# Reading a nanobody's interface with FliS, one side chain at a time

The target is the bacterial flagellar secretion chaperone FliS: MFGGFGNRAAAYAKVSVETGVNTADPHKLILMLFDGALLQVRTAGIAIGNQDIPGKGTAISKAIEIIINGLKVSLDMNAGGELAQRLAALYDYMSERLLYANLHNSQPALDEVAGLLATLREAWAEIRSQVQPSAA

The starting binder is a nanobody: QVQLVESGGGMVQPGGSLRLSCAASGFMFDLYGMSWVRRAPGKGPEWVSTILANDGDTDYADSVKGRFTISRDNAKNTLYLQMNSLKPEDTALYYCAKHLNLYSPELGYWGQGTQVTVSS

Here is the predicted structure of the unmutated complex.
Amino acid sequence: MFGGFGNRAAAYAKVSVETGVNTADPHKLILMLFDGALLQVRTAGIAIGNQDIPGKGTAISKAIEIIINGLKVSLDMNAGGELAQRLAALYDYMSERLLYANLHNSQPALDEVAGLLATLREAWAEIRSQVQPSAA
Amino acid sequence: QVQLVESGGGMVQPGGSLRLSCAASGFMFDLYGMSWVRRAPGKGPEWVSTILANDGDTDYADSVKGRFTISRDNAKNTLYLQMNSLKPEDTALYYCAKHLNLYSPELGYWGQGTQVTVSS
């Protein structure tokens, strides 16, 4: 589906796989997704306060894109088991709350999502900073 | 549908400068990392530079470090490559590339390319 780049783009997509770009740490990329989603949720809140309806809609759409097509898609459902299933459900819940916030101009719904994102971000960041146990 | 249109190529003398642009549409531009890739005559593709979403972290191939600067204007959905101190070995077809997904730098979509020729 998303592989249909047109005649020349398809050839170049094959080349991009072969060149590979290894410049970013996967753990950092996930932190960036949390920070990006938080930014968009806060931007939506500002837009509501300014009665900027187009800005609100854009920010909420971007937040949902990051949560669903970034954070949720990044979950390893096969290896992650029940934790990955719970997180996927939580990301779906956040998306539903963002849609609610968009419909009702709800600061409380935005604040709820921001709180959940911040909590998950802190937990993700802590994994990297802890003294690791030895591999069994 | 994703569209990436490169421009700003041309002929330039060694030591000269060019600025490449890439107009992007069909996706939420500021959420994705973007890269420049080039293909010199008779060679395979070579990664040139990457700029990540939002925070703008950048990285460069050693061959262009210090001479090239990648940047983006998220309000205009445009990616840029400022190329200074150009050398004949920089002669190539330059492509703008969108990263495939939000959480990895794998390249997915490419433009048609813009030709840069450095010769005396």

The site combines a helical face of FliS with a loop near its N-terminus. At the start, the nanobody's first binding loop, CDR1, lies against FliS Lys62 and Glu65. CDR2 meets FliS Lys28 and Met32, CDR3 reaches FliS Leu33 and Val73, and the framework rests on the target's loop.

Target residues are marked FliS, and all others belong to the nanobody. Numbering is sequential along each chain, with no antibody scheme applied. All structures and outcomes here are computed, with no experiments behind them. Each mutant is built on and compared with the best design so far, called the template.

## 1. Asp59 to Asn

True or false: changing Asp59 to Asn strengthens binding. False; predicted binding is essentially unchanged. The pose shifts, and this CDR2 residue trades packing against FliS Thr23 for FliS Val21. Its charge appears to matter little, and the template keeps Asp59.

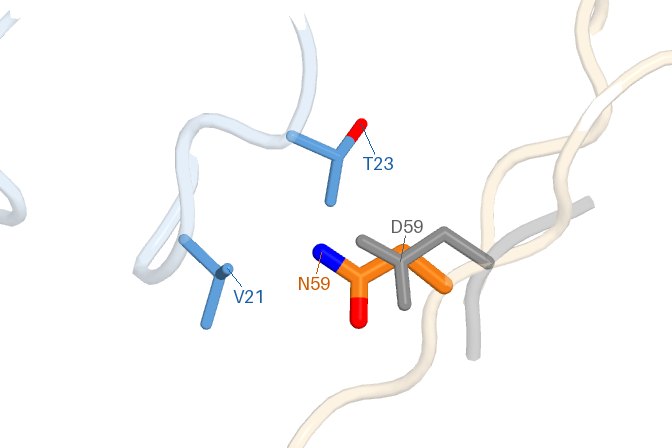
Asp59 to Asn beside FliS Val21 and Thr23, with the old side chain gray, the new one orange and target residues blue. Throughout, dashed lines are the polar contacts of just the one model drawn; the description keeps to bonds found in a majority of the models.

## 2. Gly108 to Asp

What happens if we change Gly108 to Asp? Predicted binding improves greatly, and this mutant becomes the template. In CDR3, Gly108 only grazes FliS Ala13, and Asp108 has no lasting target contact, so the benefit is probably indirect.

As the pose shifts, Tyr32 packs against FliS Glu65, Asn101 meets FliS Val73, and Leu102 forms a backbone-to-backbone hydrogen bond with FliS Asn69. These gains seem to outweigh Asp59 leaving FliS Thr23 and Leu102 leaving FliS Gly70.

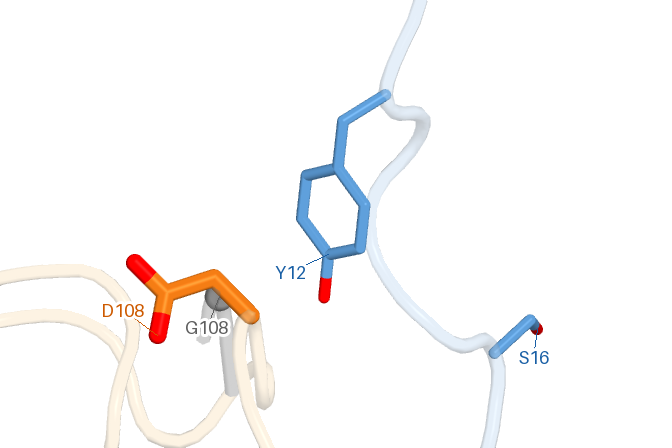
Gly108 to Asp, with FliS Tyr12 and Ser16.

## 3. Ala53 to Gly

With Ala53 changed to Gly, does the binder become less sticky? No, it is predicted to be stickier, and Gly53 joins the template. Alanine has no steady partner on FliS, while glycine brushes FliS Met32 and neighboring Leu52 gains packing against FliS Thr23. Removing the methyl group may let CDR2 settle more comfortably.

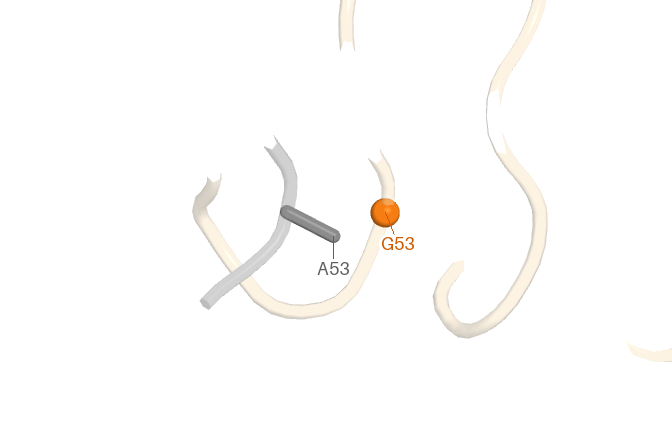
Ala53 to Gly, with no target residue near enough to draw.

## 4. Tyr32 to Phe

Where does Tyr32 to Phe belong: stronger binder, weaker binder or no change? Much weaker, by prediction, so Tyr32 stays. This CDR1 tyrosine packs against FliS Glu65 and hydrogen-bonds to it. Phenylalanine lacks the hydroxyl, a likely cause, though the mutant has no reliable pose to inspect.

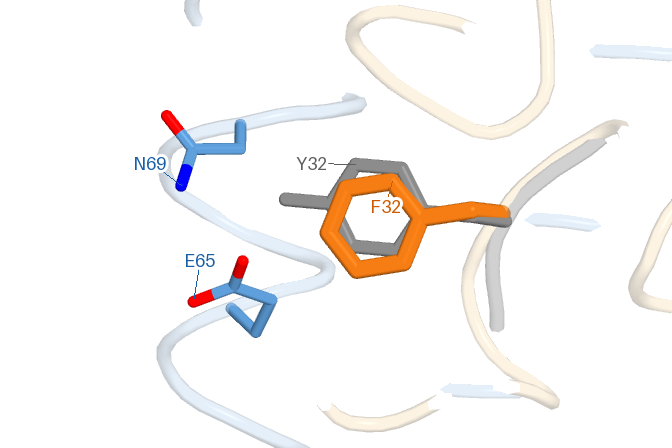
Tyr32 to Phe laid onto the template's pose, with FliS Glu65 and Asn69.

## 5. Gly56 to Leu

Does Gly56 to Leu give stronger binding than the template? No, predicted binding weakens, and glycine stays. Gly56 lightly touches FliS Met32, whereas leucine finds no steady partner. The pose shifts, bringing Asp55 against FliS Met32 and taking Leu52 off FliS Thr23. This part of CDR2 may need glycine's backbone freedom.

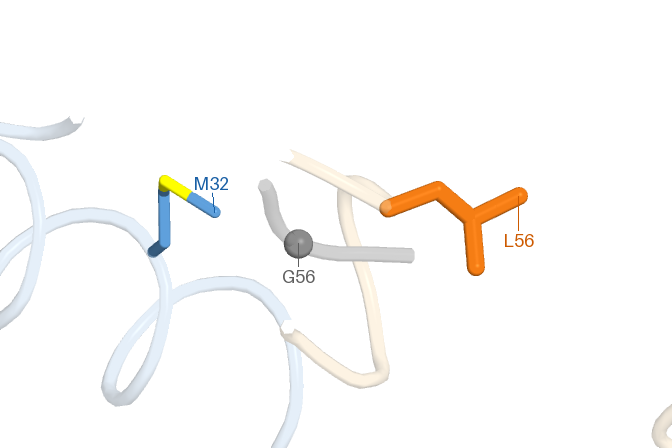
Gly56 to Leu, with FliS Met32.

## 6. Tyr103 to Leu

True or false: Tyr103 to Leu tightens binding. False; predicted binding is far weaker, so Tyr103 remains. This CDR3 tyrosine lies against FliS Leu29, Ile30, Ser74 and Pro133. Leucine gains FliS Leu33 but loses FliS Ile30 and Pro133, while Leu102 slips off FliS Glu65. A broad ring probably fills this largely nonpolar patch better than a short, branched chain.

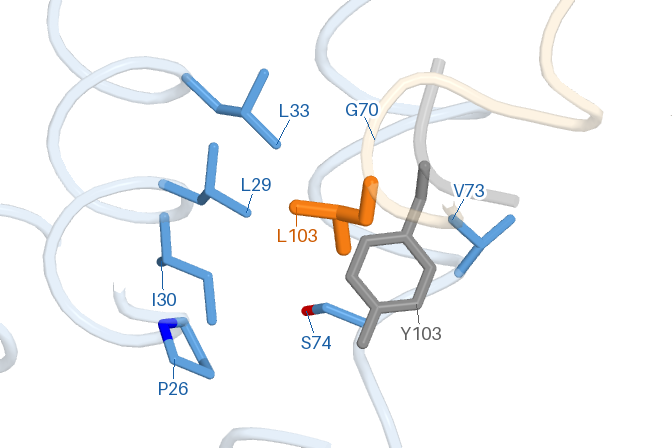
Tyr103 to Leu, with FliS residues including Leu29, Ile30, Leu33 and Ser74.

## 7. Asp30 to Met

What does Asp30 to Met do to binding? It weakens sharply in the prediction, and the change is dropped. Asp30 in CDR1 forms a salt bridge with FliS Lys62. The mutant cannot be placed with confidence, plausibly because neutral methionine offers the lysine no opposite charge.

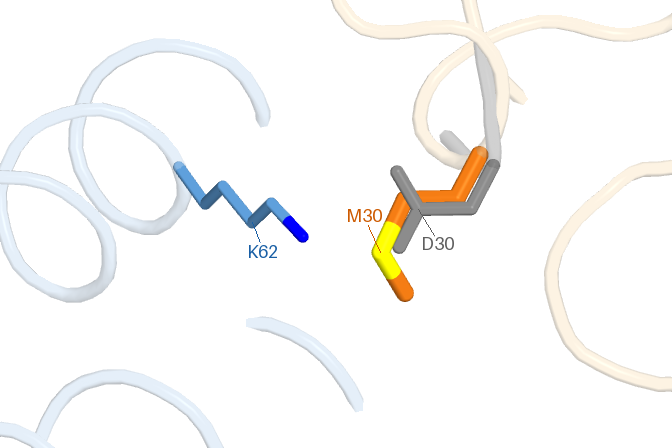
Asp30 to Met laid onto the template's pose, with FliS Lys62.

## 8. Asn101 to Leu

Is the binder less sticky with Asn101 changed to Leu? Yes, it is predicted to be much less sticky, so Asn101 stays. This CDR3 asparagine rests against FliS Asn69 and Val73, and leucine keeps only the latter.

The shifted pose loses Leu102's backbone hydrogen bond with FliS Asn69, Asp57's salt bridge with FliS Lys28 and Leu52's packing with FliS Thr23. Asparagine may help hold CDR3 in register.

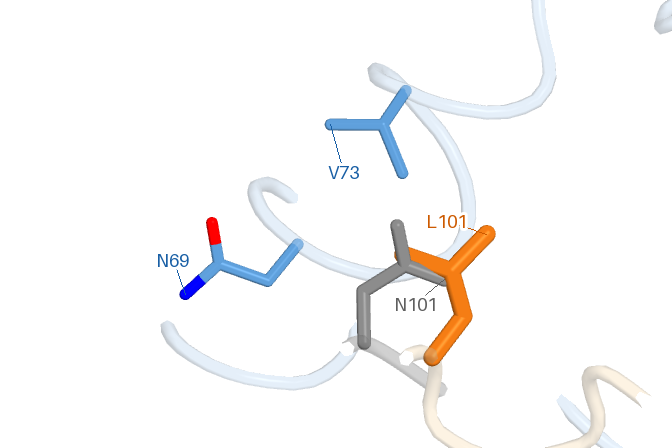
Asn101 to Leu, with FliS Asn69 and Val73.

## 9. Leu102 to Asn

Stronger, weaker or unchanged: which describes Leu102 to Asn? Far weaker, as modelled, and leucine is kept. From CDR3, Leu102 nestles against FliS Leu33, Glu65, Ile66 and Asn69, sharing a backbone hydrogen bond with the last. The mutant yields no trustworthy pose. A polar amide is probably a poor match for the hydrocarbon of FliS Leu33 and Ile66.

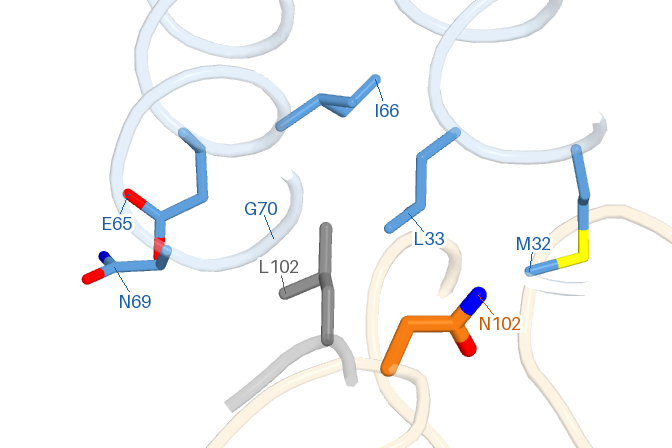
Leu102 to Asn laid onto the template's pose, with FliS residues including Leu33, Glu65, Ile66 and Asn69.

## 10. Tyr103 to Phe

Does Tyr103 to Phe bind more strongly than the template? No, predicted binding is about equal, and the template stands. Phenylalanine keeps the packing against FliS Leu29, Ile30 and Ser74, though it loses FliS Pro133 and Leu52 leaves FliS Thr23. Set beside the leucine mutant, this suggests that the ring matters more than the hydroxyl.

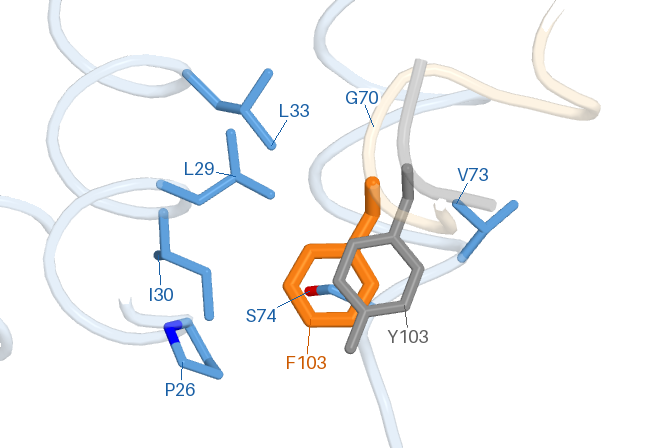
Tyr103 to Phe, with FliS residues including Leu29, Ile30 and Ser74.

## 11. Gly53 to Arg

True or false: Gly53 to Arg improves binding. False; predicted binding falls steeply, so Gly53 stays. Where glycine brushes FliS Met32, arginine only skims FliS Gly36 and Ile66. The pose moves and Asp57 loses its salt bridge with FliS Lys28. With glycine also ahead of alanine, this CDR2 position seems short of room.

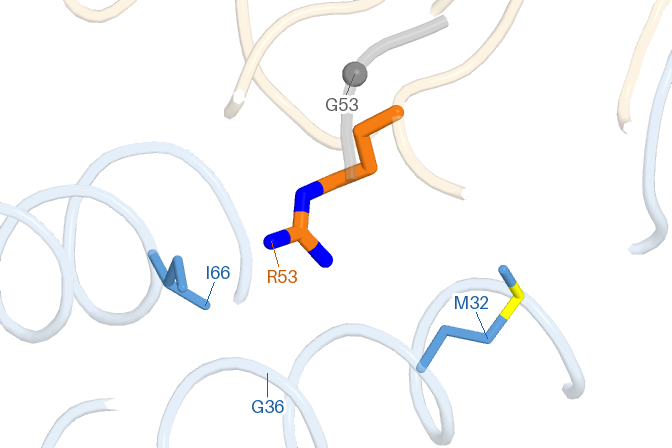
Gly53 to Arg, with FliS Met32, Gly36 and Ile66.

## 12. Met28 to Gln

What happens if we go with Met28 to Gln? Predicted binding gets much weaker, and methionine remains. Met28 in CDR1 lies along FliS Ser61, Lys62 and Glu65, while the mutant has no dependable pose. Even polar residues offer carbon atoms to pack against, and methionine may cover these better than the similarly long but polar glutamine.

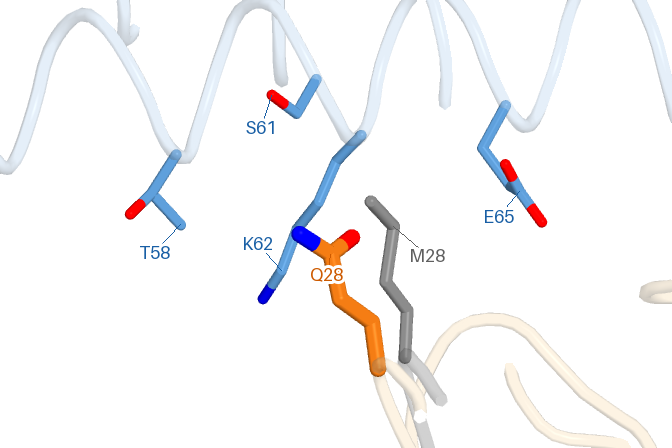
Met28 to Gln laid onto the template's pose, with FliS Thr58, Ser61, Lys62 and Glu65.

## 13. Asn101 to Gln

Does Asn101 to Gln loosen the binder's grip? Yes, the predicted grip is far looser, and Asn101 is retained. Glutamine keeps FliS Val73 but loses FliS Asn69. Leu102 gives up its backbone bond with that residue and its packing against FliS Glu65, and Leu52 leaves FliS Thr23.

New packing elsewhere, against FliS Gly20, Leu33 and Gly70, does not compensate. Both replacements at position 101 break the same backbone bond, suggesting that asparagine's exact shape matters.

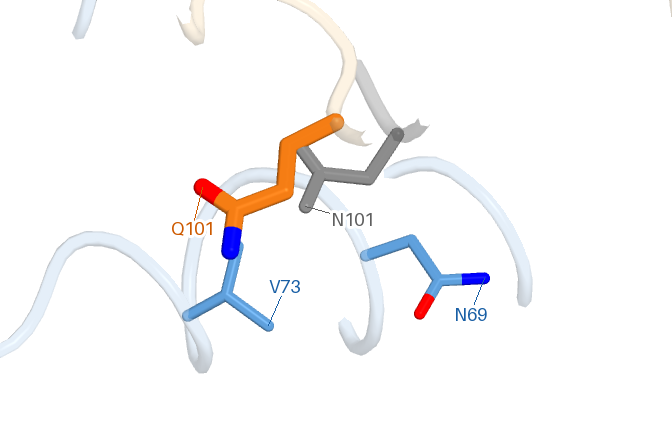
Asn101 to Gln, with FliS Asn69 and Val73.

## 14. Thr58 to Tyr

Is Thr58 to Tyr a stronger binder, a weaker one or neither? It is predicted to be far weaker, so threonine stays. Thr58 in CDR2 has no stable target contact and the mutant has no reliable pose, so the contacts leave this result unexplained.

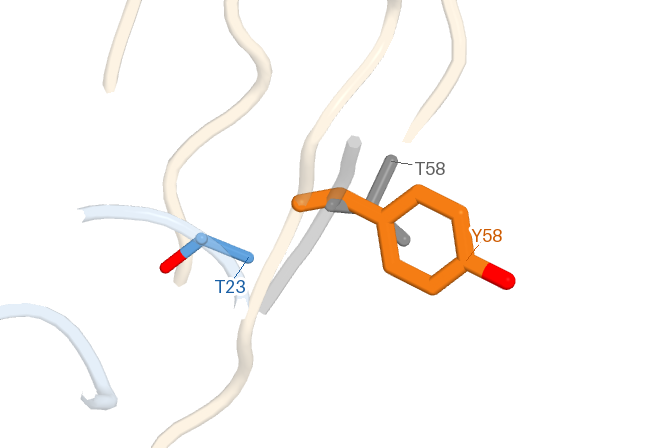
Thr58 to Tyr laid onto the template's pose, with FliS Thr23.

## 15. Ser35 to Val

Does Ser35 to Val bring stronger binding? No, predicted binding roughly matches the template, which keeps serine. Neither side chain steadily engages FliS from this CDR1 position, which may be why the swap is tolerated.

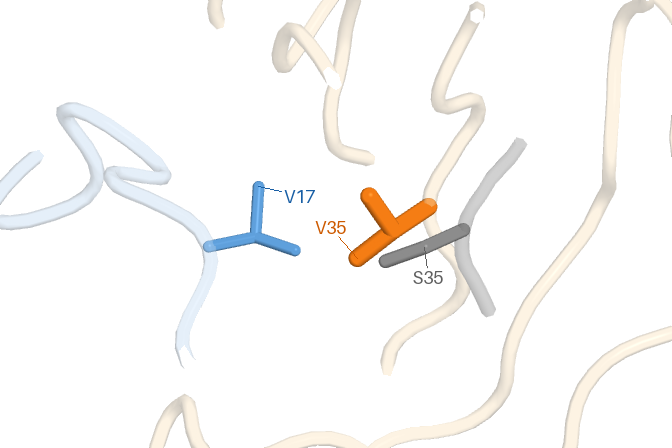
Ser35 to Val, with FliS Val17.

## 16. Asn54 to Leu

True or false: Asn54 to Leu strengthens binding. True; predicted binding improves, and this mutant becomes the template. Asn54 in CDR2 only grazes FliS Met32, Leu33 and Ile66, whereas leucine packs against FliS Met32 and Leu33. Matching this greasy patch with a nonpolar side chain appears to outweigh Leu102's lost contact with FliS Glu65.

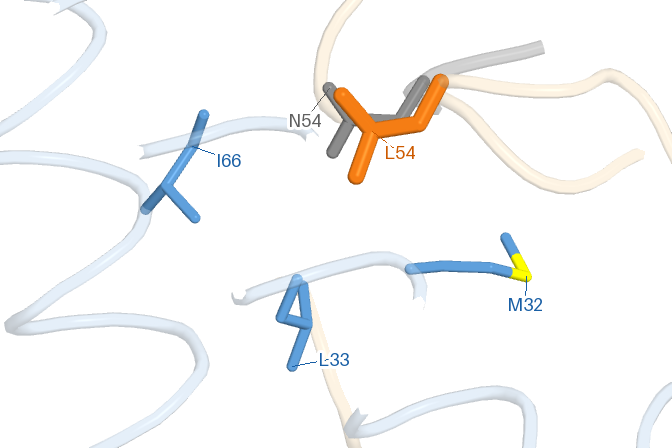
Asn54 to Leu, with FliS Met32, Leu33 and Ile66.

## 17. Tyr103 to Phe, alongside Leu54

What happens with Tyr103 to Phe on this template? Predicted binding is roughly unchanged, and tyrosine stays. Either ring rests against FliS Leu29, Ile30 and Ser74. The pose shifts, giving Glu106 packing and a salt bridge with FliS Lys14 while Asn101 leaves FliS Asn69. These effects may offset each other.

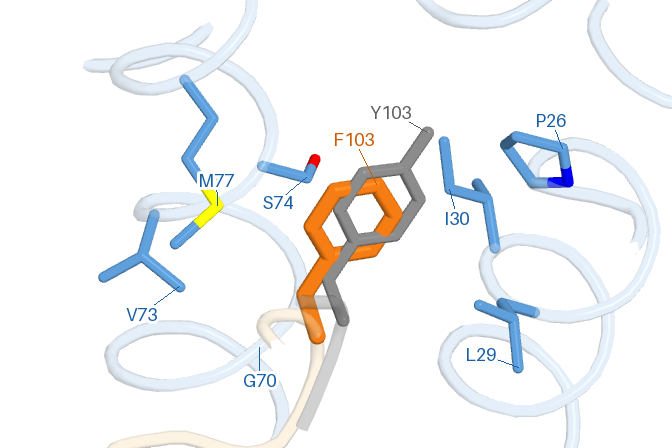
Tyr103 to Phe, with FliS residues including Leu29, Ile30, Ser74 and Met77.

## What FliS wants from a binder

The best design is mutant 16, which carries Ala53 to Gly, Asn54 to Leu and Gly108 to Asp and is predicted to bind far better than the start.

Its sequence is: QVQLVESGGGMVQPGGSLRLSCAASGFMFDLYGMSWVRRAPGKGPEWVSTILGLDGDTDYADSVKGRFTISRDNAKNTLYLQMNSLKPEDTALYYCAKHLNLYSPELDYWGQGTQVTVSS

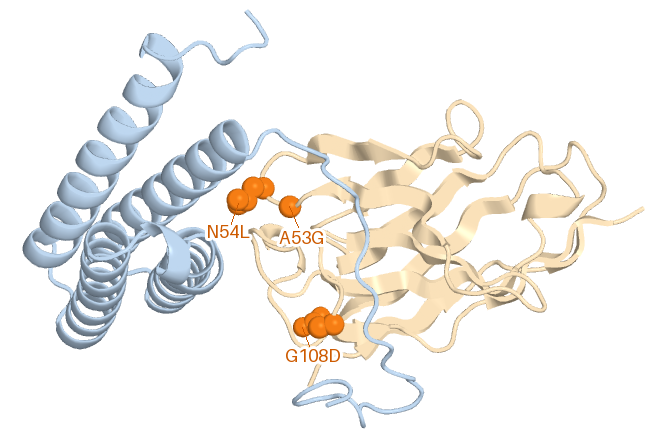
The final complex, with FliS pale blue, the nanobody pale orange and side chains that differ from the start as orange spheres.

Around FliS Lys62 and Glu65, the predictions favor an acid at position 30, a hydrogen-bonding tyrosine at 32 and methionine's nonpolar chain at 28. Against the hydrophobic face of FliS Leu29, Ile30, Met32, Leu33 and Ile66, they favor leucines at 54 and 102 and an aromatic ring, Tyr or Phe, at 103.

They also favor residues that seem to position the loops: Gly53, Gly56, Asn101 and Asp108. Leu102's backbone bond with FliS Asn69 and Asp57's salt bridge with FliS Lys28 look worth preserving. Framework residues Leu4, Pro45, Trp47 and Trp110 hold the target's N-terminal loop in the model, though no mutant tests them.

The predictions argue against bulky side chains at 53, 56 and 58, polar amides at 28 and 102, and removing the charge at 30, the hydroxyl at 32 or the ring at 103. Positions 35 and 59 tolerate the modest changes tried, while at 101 even an extra methylene group is predicted to be costly.